Researcher: The target is a bacterial DUF86 domain-containing protein, with this sequence: MKSNKTYLQHILEMISRIESATSGGKDAFVGSALHQDAVLRNLHTMTETTQRLSADFKKSNPEIEWATLAAFRNVLVHDYLGIDIEVVWAVVTKDIPDFKGKISKILSDLA

The starting design is a 68-residue minibinder: MFEFMLEFIISQIPKLMESLEEEEEEAEEAGGGGEERERRRRRIERLERVLEEAAKALVEVLRERRSQ

Structure prediction before any mutation:
């Protein structure tokens, strides 16, 4: 049985992998199916990991929109054509840094 | 907060609806065996469930943001 702290550490690890896959910039990302697949896979696993965090933990951290994460994960798990890769880039470069900061602070406070 | 995750969810709804329409149209035309029909039915049910969850998530997020 893993703890909330362990899940938070895994979330940060998955974010680190996403950052590595997007470090070459937007044009490189849009042109690389390999990097796109890596980002989508890690986004899926990251959001799935957030669902394993306890209900009490989520209630204590309402600054994070947990419902949006759950919905995003559900839409990601369905394999069909038409993934909007431009919006995925915006998620990675705009939403993820804010989320990373919040997770990092929470994890630091647990130490 | 998750502005672009919400945009992503919104962007997928028309595509999910189009996929559902295509699966229903193909099911109406298909004369395949029971196993093929069952696979298509499961795909249709899966698409319907994803669409329902996306719609519910949009409503929930909008309500949460309005209460701020």

Where do they meet?

Modeller: The binder's opening loop and first helix lie against a largely helical patch that includes the target's L69, F72, V75, V91 and D95. Its second helix runs past the target's A67, T68 and A71. All structures and outcomes here are computed, with each verdict resting on a predicted interface score rather than an experiment.

Researcher: The starting design is the running best. What does mutating it with M1S/L16A do?

Modeller: The score is essentially unchanged. At the binder's tip, serine only grazes the target's E65, where methionine rested. In the first helix, A16 gives up leucine's contact with target Y80, while binder L47 picks up target L81. Neither long side chain seems essential here.

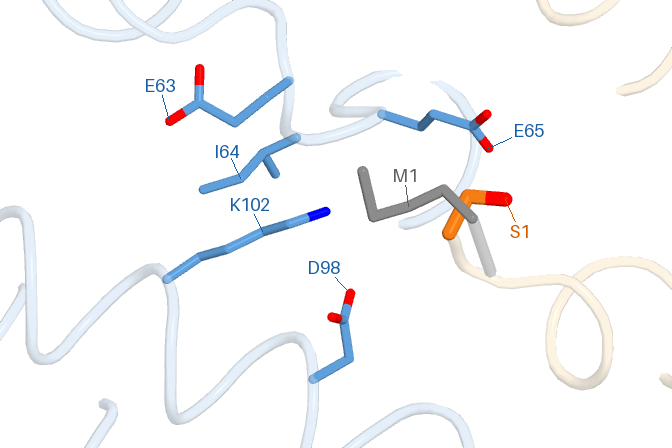
M1S near target E65, D98 and K102, with the old side chain gray, the new one orange and target residues blue. Only one of the repeated predictions is pictured each time, with dashes for its possible hydrogen bonds; a bond that most other predictions lack is treated as absent in the text.

Researcher: What about F2Y/K15F?

Modeller: That mutant is inferior by the score. Y2, in the opening loop, loses phenylalanine's contact with target I64 and its backbone hydrogen bond to target E65. F15 still touches target G82 but cannot donate lysine's hydrogen bond. The salt bridge from binder R65 to target E65 also goes. Either mutation could be responsible.

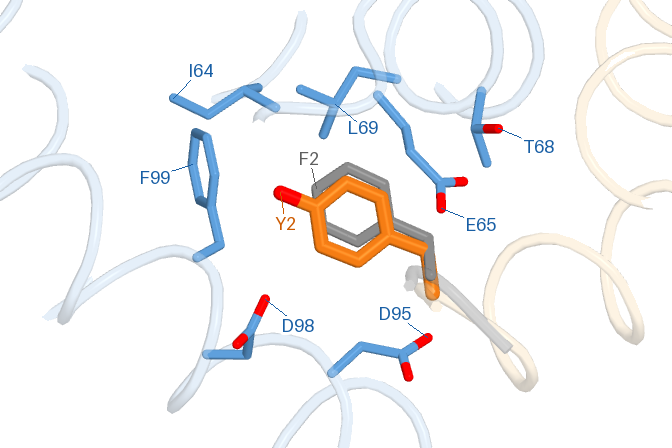
F2Y among target I64, E65, L69 and F99.

Researcher: And F2G alone?

Modeller: It is inferior by the score. Phenylalanine nestles among the target's I64, E65, T68, L69, D95 and F99, whereas glycine merely brushes T68 and D95. Removing the side chain probably leaves a partly hydrophobic hollow empty and loosens the loop.

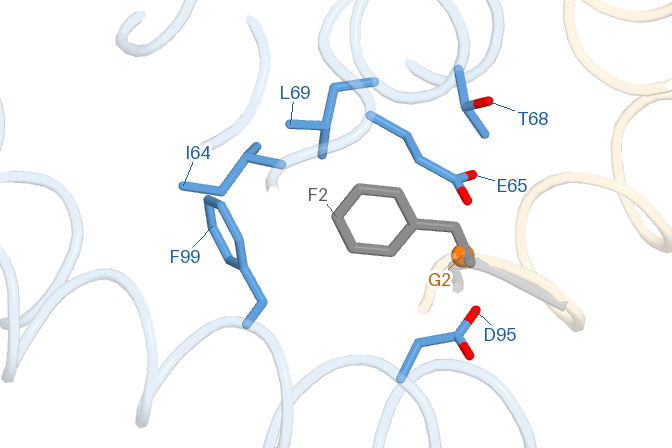
F2G with target T68, L69, D95 and F99.

Researcher: How does F4Y/V61A fare?

Modeller: It scores level with the running best. Y4, early in the first helix, keeps phenylalanine's contacts with the target's A90, V91, K94 and D95, so the hydroxyl appears tolerated. In the second helix, A61 largely withdraws from target T68, but binder L6 gains contact there, perhaps compensating.

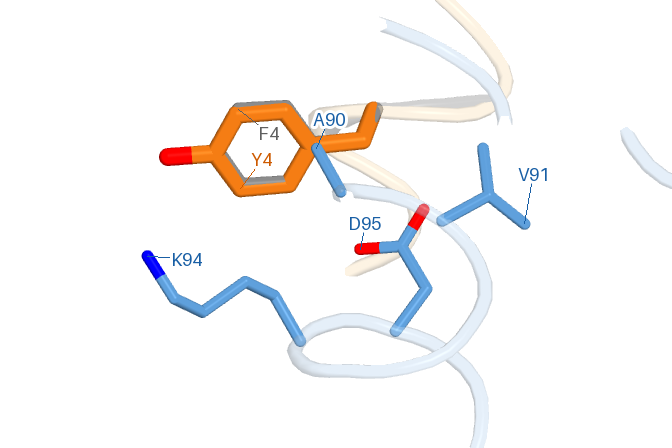
F4Y beside target A90, V91, K94 and D95.

Researcher: Suppose F4Y comes with L16V.

Modeller: There is no real difference. Tyrosine again sits where phenylalanine does, and the shorter V16 trades target Y80 for target L81. That target loop seems to accept different hydrophobic partners.

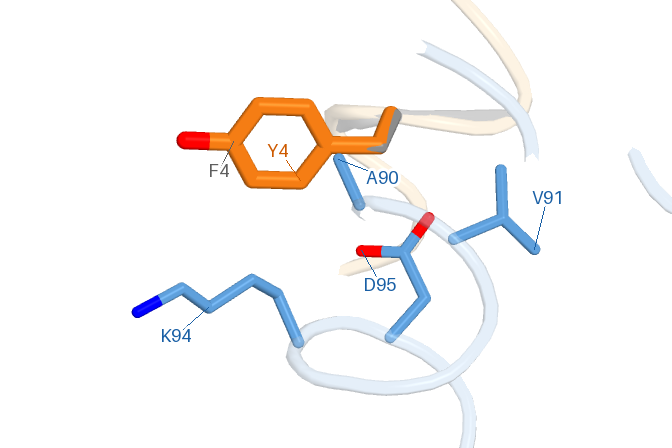
F4Y against target V91, K94 and D95.

Researcher: What happens with M1S/S11Q?

Modeller: This one is superior by the score and becomes the running best. S1 again has only glancing contacts. In the first helix, serine 11 hardly reaches the target's D84, while the longer glutamine lies against it and forms a hydrogen bond. Since M1S makes no difference alongside L16A, S11Q is the likelier cause, though it is never tested alone.

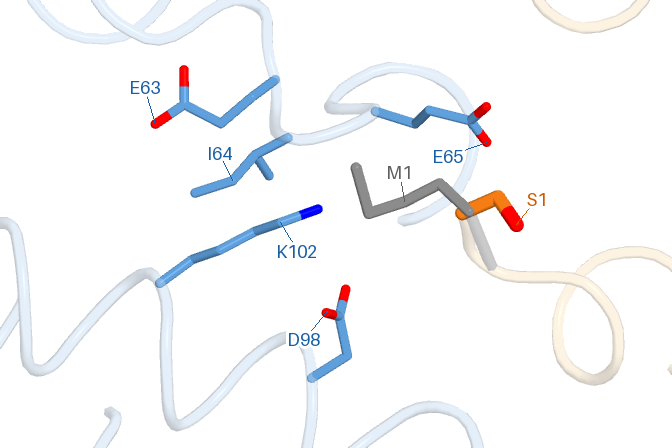
M1S with target E65, D98 and K102.

Researcher: With M1S/S11Q carried forward, what does K15R/S19I do?

Modeller: The result is a tie. R15 loses lysine's hydrogen bond to the backbone of target G82 and only skims target L81. Further along the first helix, I19 just reaches target Y80, where serine has no stable contact. The hydrogen bond looks dispensable in this pairing.

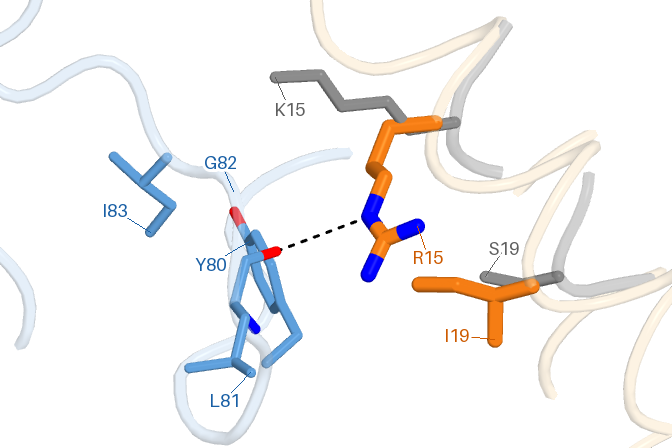
K15R and S19I near target Y80, L81 and G82.

Researcher: And R66A, at the end of the second helix?

Modeller: The score holds steady. Neither arginine nor alanine makes lasting contact with the target, so there is little to lose.

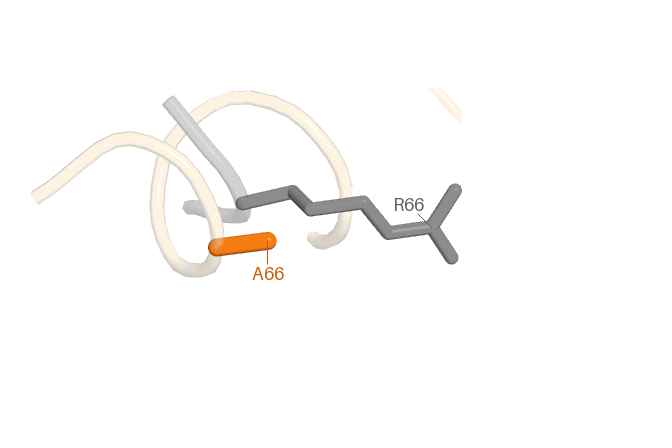
R66A, with no target residue close enough to be shown.

Researcher: What about F2L?

Modeller: It is on a par with the running best. Leucine keeps the target's E65, T68, L69 and D95 but lets go of I64 and F99. The backbone of binder S1 gains a hydrogen bond to target D98. Unlike glycine, leucine apparently fills enough of the hollow.

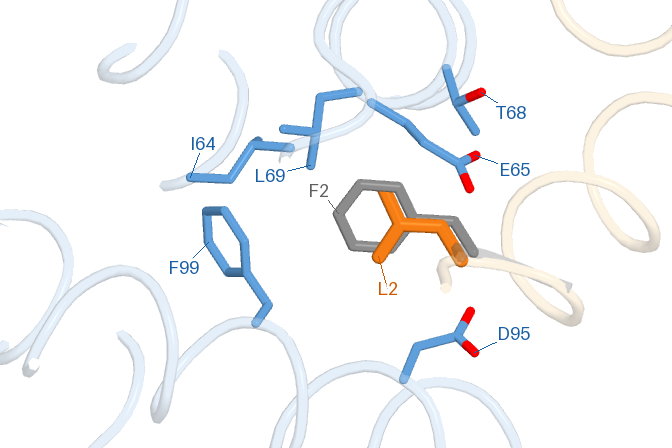
F2L among target E65, T68, L69 and F99.

Researcher: How does F4H compare?

Modeller: It comes out even. Histidine preserves the ring's contacts and adds a hydrogen bond to target D95, while binder E3 loses its backbone bond to that same aspartate. The gain and loss may cancel.

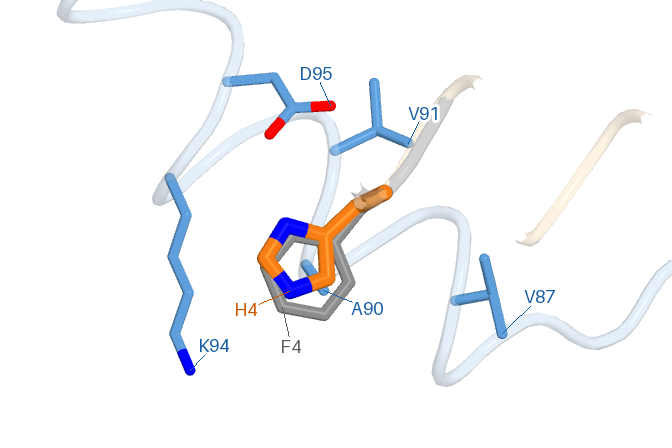
F4H beside target V91, K94 and D95.

Researcher: And F4W/M5G?

Modeller: That mutant is far inferior by the score. W4 retains phenylalanine's contacts, but G5 loses methionine's hold on the target's L69, F72 and V91, keeping only the backbone bond to D95. Binder F2 shifts toward target F72 and away from I64, E65 and F99. Glycine plausibly opens a cavity and weakens the first helix, although the bulky tryptophan may share the blame.

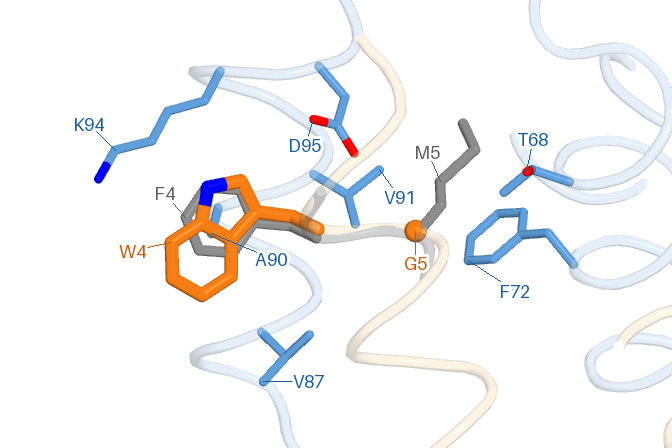
F4W and M5G with target F72, V91, K94 and D95.

Researcher: What does F2L/E53M give?

Modeller: No appreciable change. L2 again covers less of the hollow than phenylalanine, missing the target's I64 and F99. In the second helix, methionine 53 stays as marginal to target N74 as glutamate is.

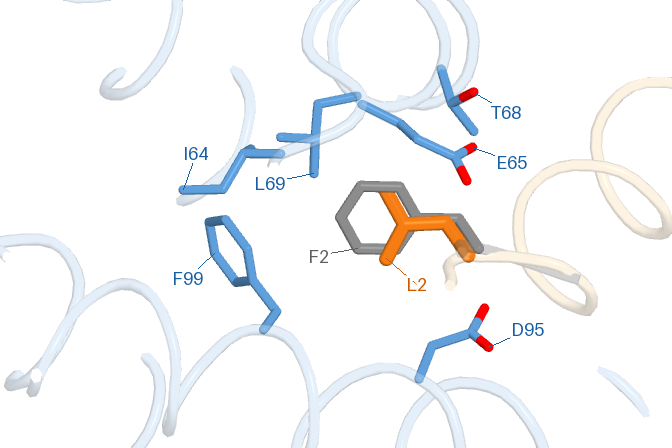
F2L with target I64, T68, L69 and F99.

Researcher: What about E64Q?

Modeller: The score is comparable. Late in the second helix, glutamate only brushes target P62, and glutamine only brushes target A67. With so little contact in this design, the charge seems unimportant.

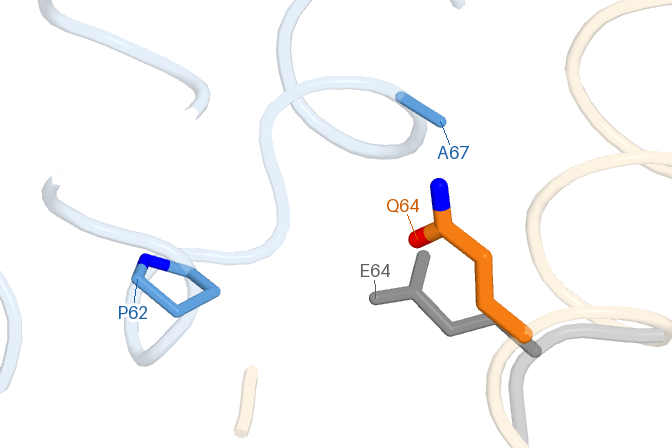
E64Q near target P62 and A67.

Researcher: And S1A?

Modeller: It matches the running best. Alanine settles against target E65, which serine only grazes, but that small contact at the chain's end brings no evident benefit.

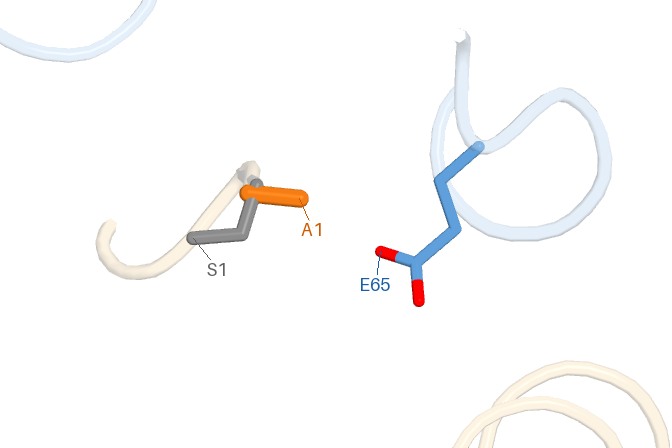
S1A next to target E65.

Researcher: How does R46V/E53Q do?

Modeller: The score stays about where it is. Both positions are in the second helix and start with only faint contacts. V46 now leans on target H78, and Q53 hydrogen-bonds to target N74. The contacts do not explain why these additions bring no gain.

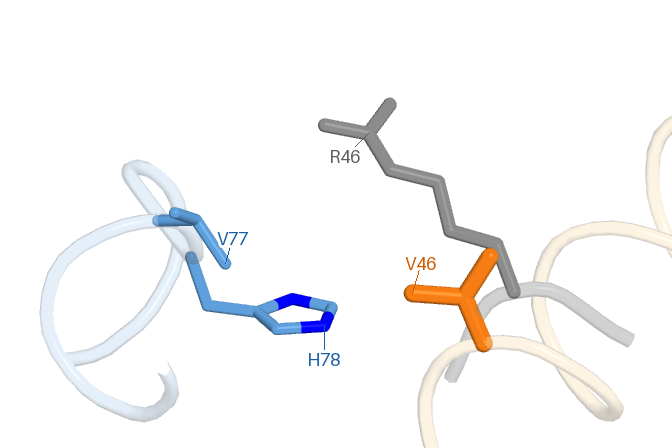
R46V beside target V77 and H78.

Researcher: What about Q12M, in the first helix?

Modeller: Neither superior nor inferior by the score. Methionine keeps glutamine's contact with target V75 and adds target I83. It suits those hydrophobic neighbours, yet the polar glutamine appears to serve equally well.

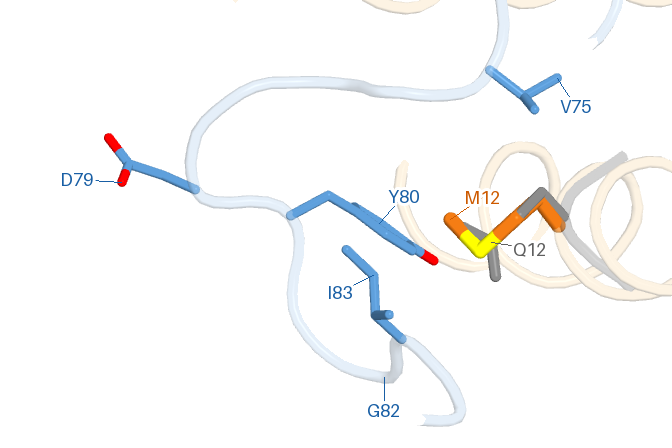
Q12M near target V75 and I83.

Researcher: What happens with F4Y/A57Q?

Modeller: It is superior by the score and takes over as the running best. Y4 keeps the same contacts as phenylalanine. In the second helix, Q57 retains alanine's contact with target A71 and extends an amide to hydrogen-bond with target N74. The backbone of binder V50 also bonds to N74, and binder L47 meets target Y80. Since the earlier F4Y mutants tie, I suspect Q57 helps secure this helix, but no mutant isolates it.

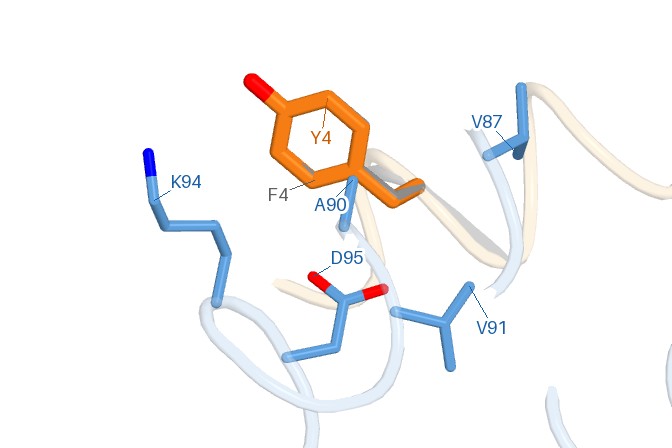
F4Y with target V87, A90, V91 and K94.

Researcher: Now that F4Y/A57Q is carried forward too, what does F2L do?

Modeller: Here it is superior by the score, making this the new running best. Leucine gives up target F99 but holds E65, T68, L69 and D95. The backbone of binder S1 bonds to target D98, binder L16 gains target V75, and binder V50 rests against target N74, while binder L47 leaves target Y80. The D98 bond also appears when F2L ties, so it cannot be the whole explanation. Leucine may let this version of the binder seat differently.

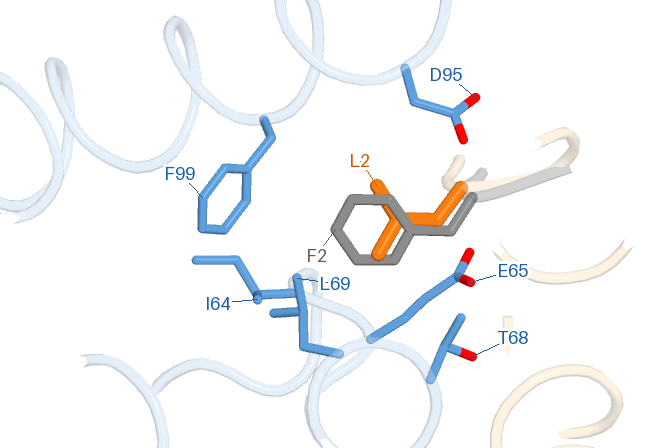
F2L beside target E65, T68, L69 and D95.

Researcher: And V61A/E64Q on top of that?

Modeller: The pair is inferior by the score, so it is dropped. A61 keeps valine's contact with target A67 and adds T68. Binder E64, despite the like charge of target E65 nearby, now hydrogen-bonds to the backbone of the target's W66, A67 and T68 and to the T68 side chain. Q64 loses all of these, and binder Q57 and Q68 lose bonds to the backbones of target A70 and P62, respectively, though Q57 gains one to A71. A carboxylate suits the exposed backbone NH groups at the start of a helix, which could explain why E64Q is harmless earlier, when those bonds are absent. V61A may also contribute.

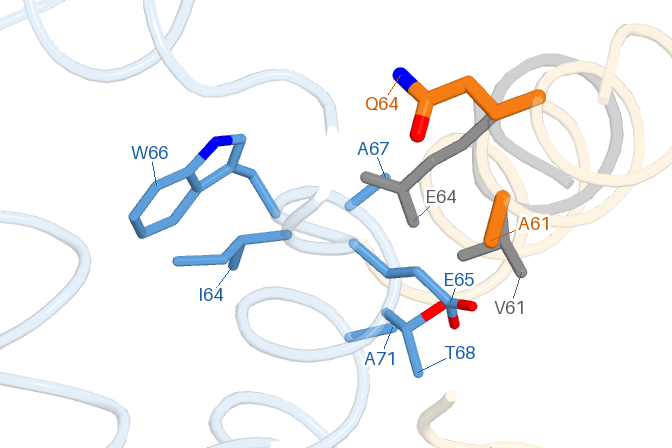
E64Q and V61A near target E65, W66, A67 and T68.

Researcher: Which design is best overall?

Modeller: The one carrying M1S/F2L/F4Y/S11Q/A57Q. It is far superior to the start by the score, and its interface is predicted with confidence, though real binding is unknown.

Its sequence is: SLEYMLEFIIQQIPKLMESLEEEEEEAEEAGGGGEERERRRRRIERLERVLEEAAKQLVEVLRERRSQ

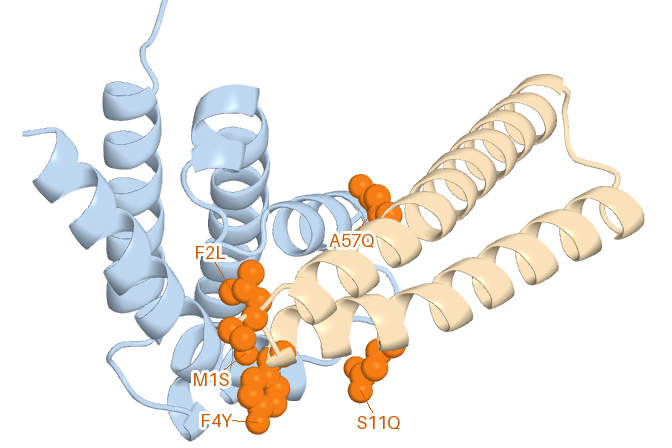
The whole final complex, with the target pale blue, the binder pale orange and side chains that differ from the start as orange spheres.

Researcher: So what does this target want from a binder?

Modeller: The predictions favor a hydrophobic core at the binder's beginning. Position 2 needs a nonpolar side chain against the target's T68 and L69, with leucine matching or beating phenylalanine, depending on the rest of the design. Position 4 accepts phenylalanine, tyrosine or histidine over the target's V91 and K94. Binder M5, F8 and I9 cover the patch around target F72, though F8 and I9 are never varied. The backbone of binder residues 3 to 5 bonds to target D95.

Around that core, the predictions favor polar side chains with enough reach: Q57 toward target N74, and E64 where it can meet the backbone of the target's W66 to T68. Q11 also arrives with an improvement, but its contact with target D84 does not persist in the final model. Binder positions 1, 12, 16, 53 and 66 look permissive.

The predictions argue against glycine at position 2 and against the pairs F4W/M5G and F2Y/K15F, as well as V61A/E64Q once E64 is engaged. An extra contact alone often brings no predicted gain, and a mutation that is neutral in one design can matter in another.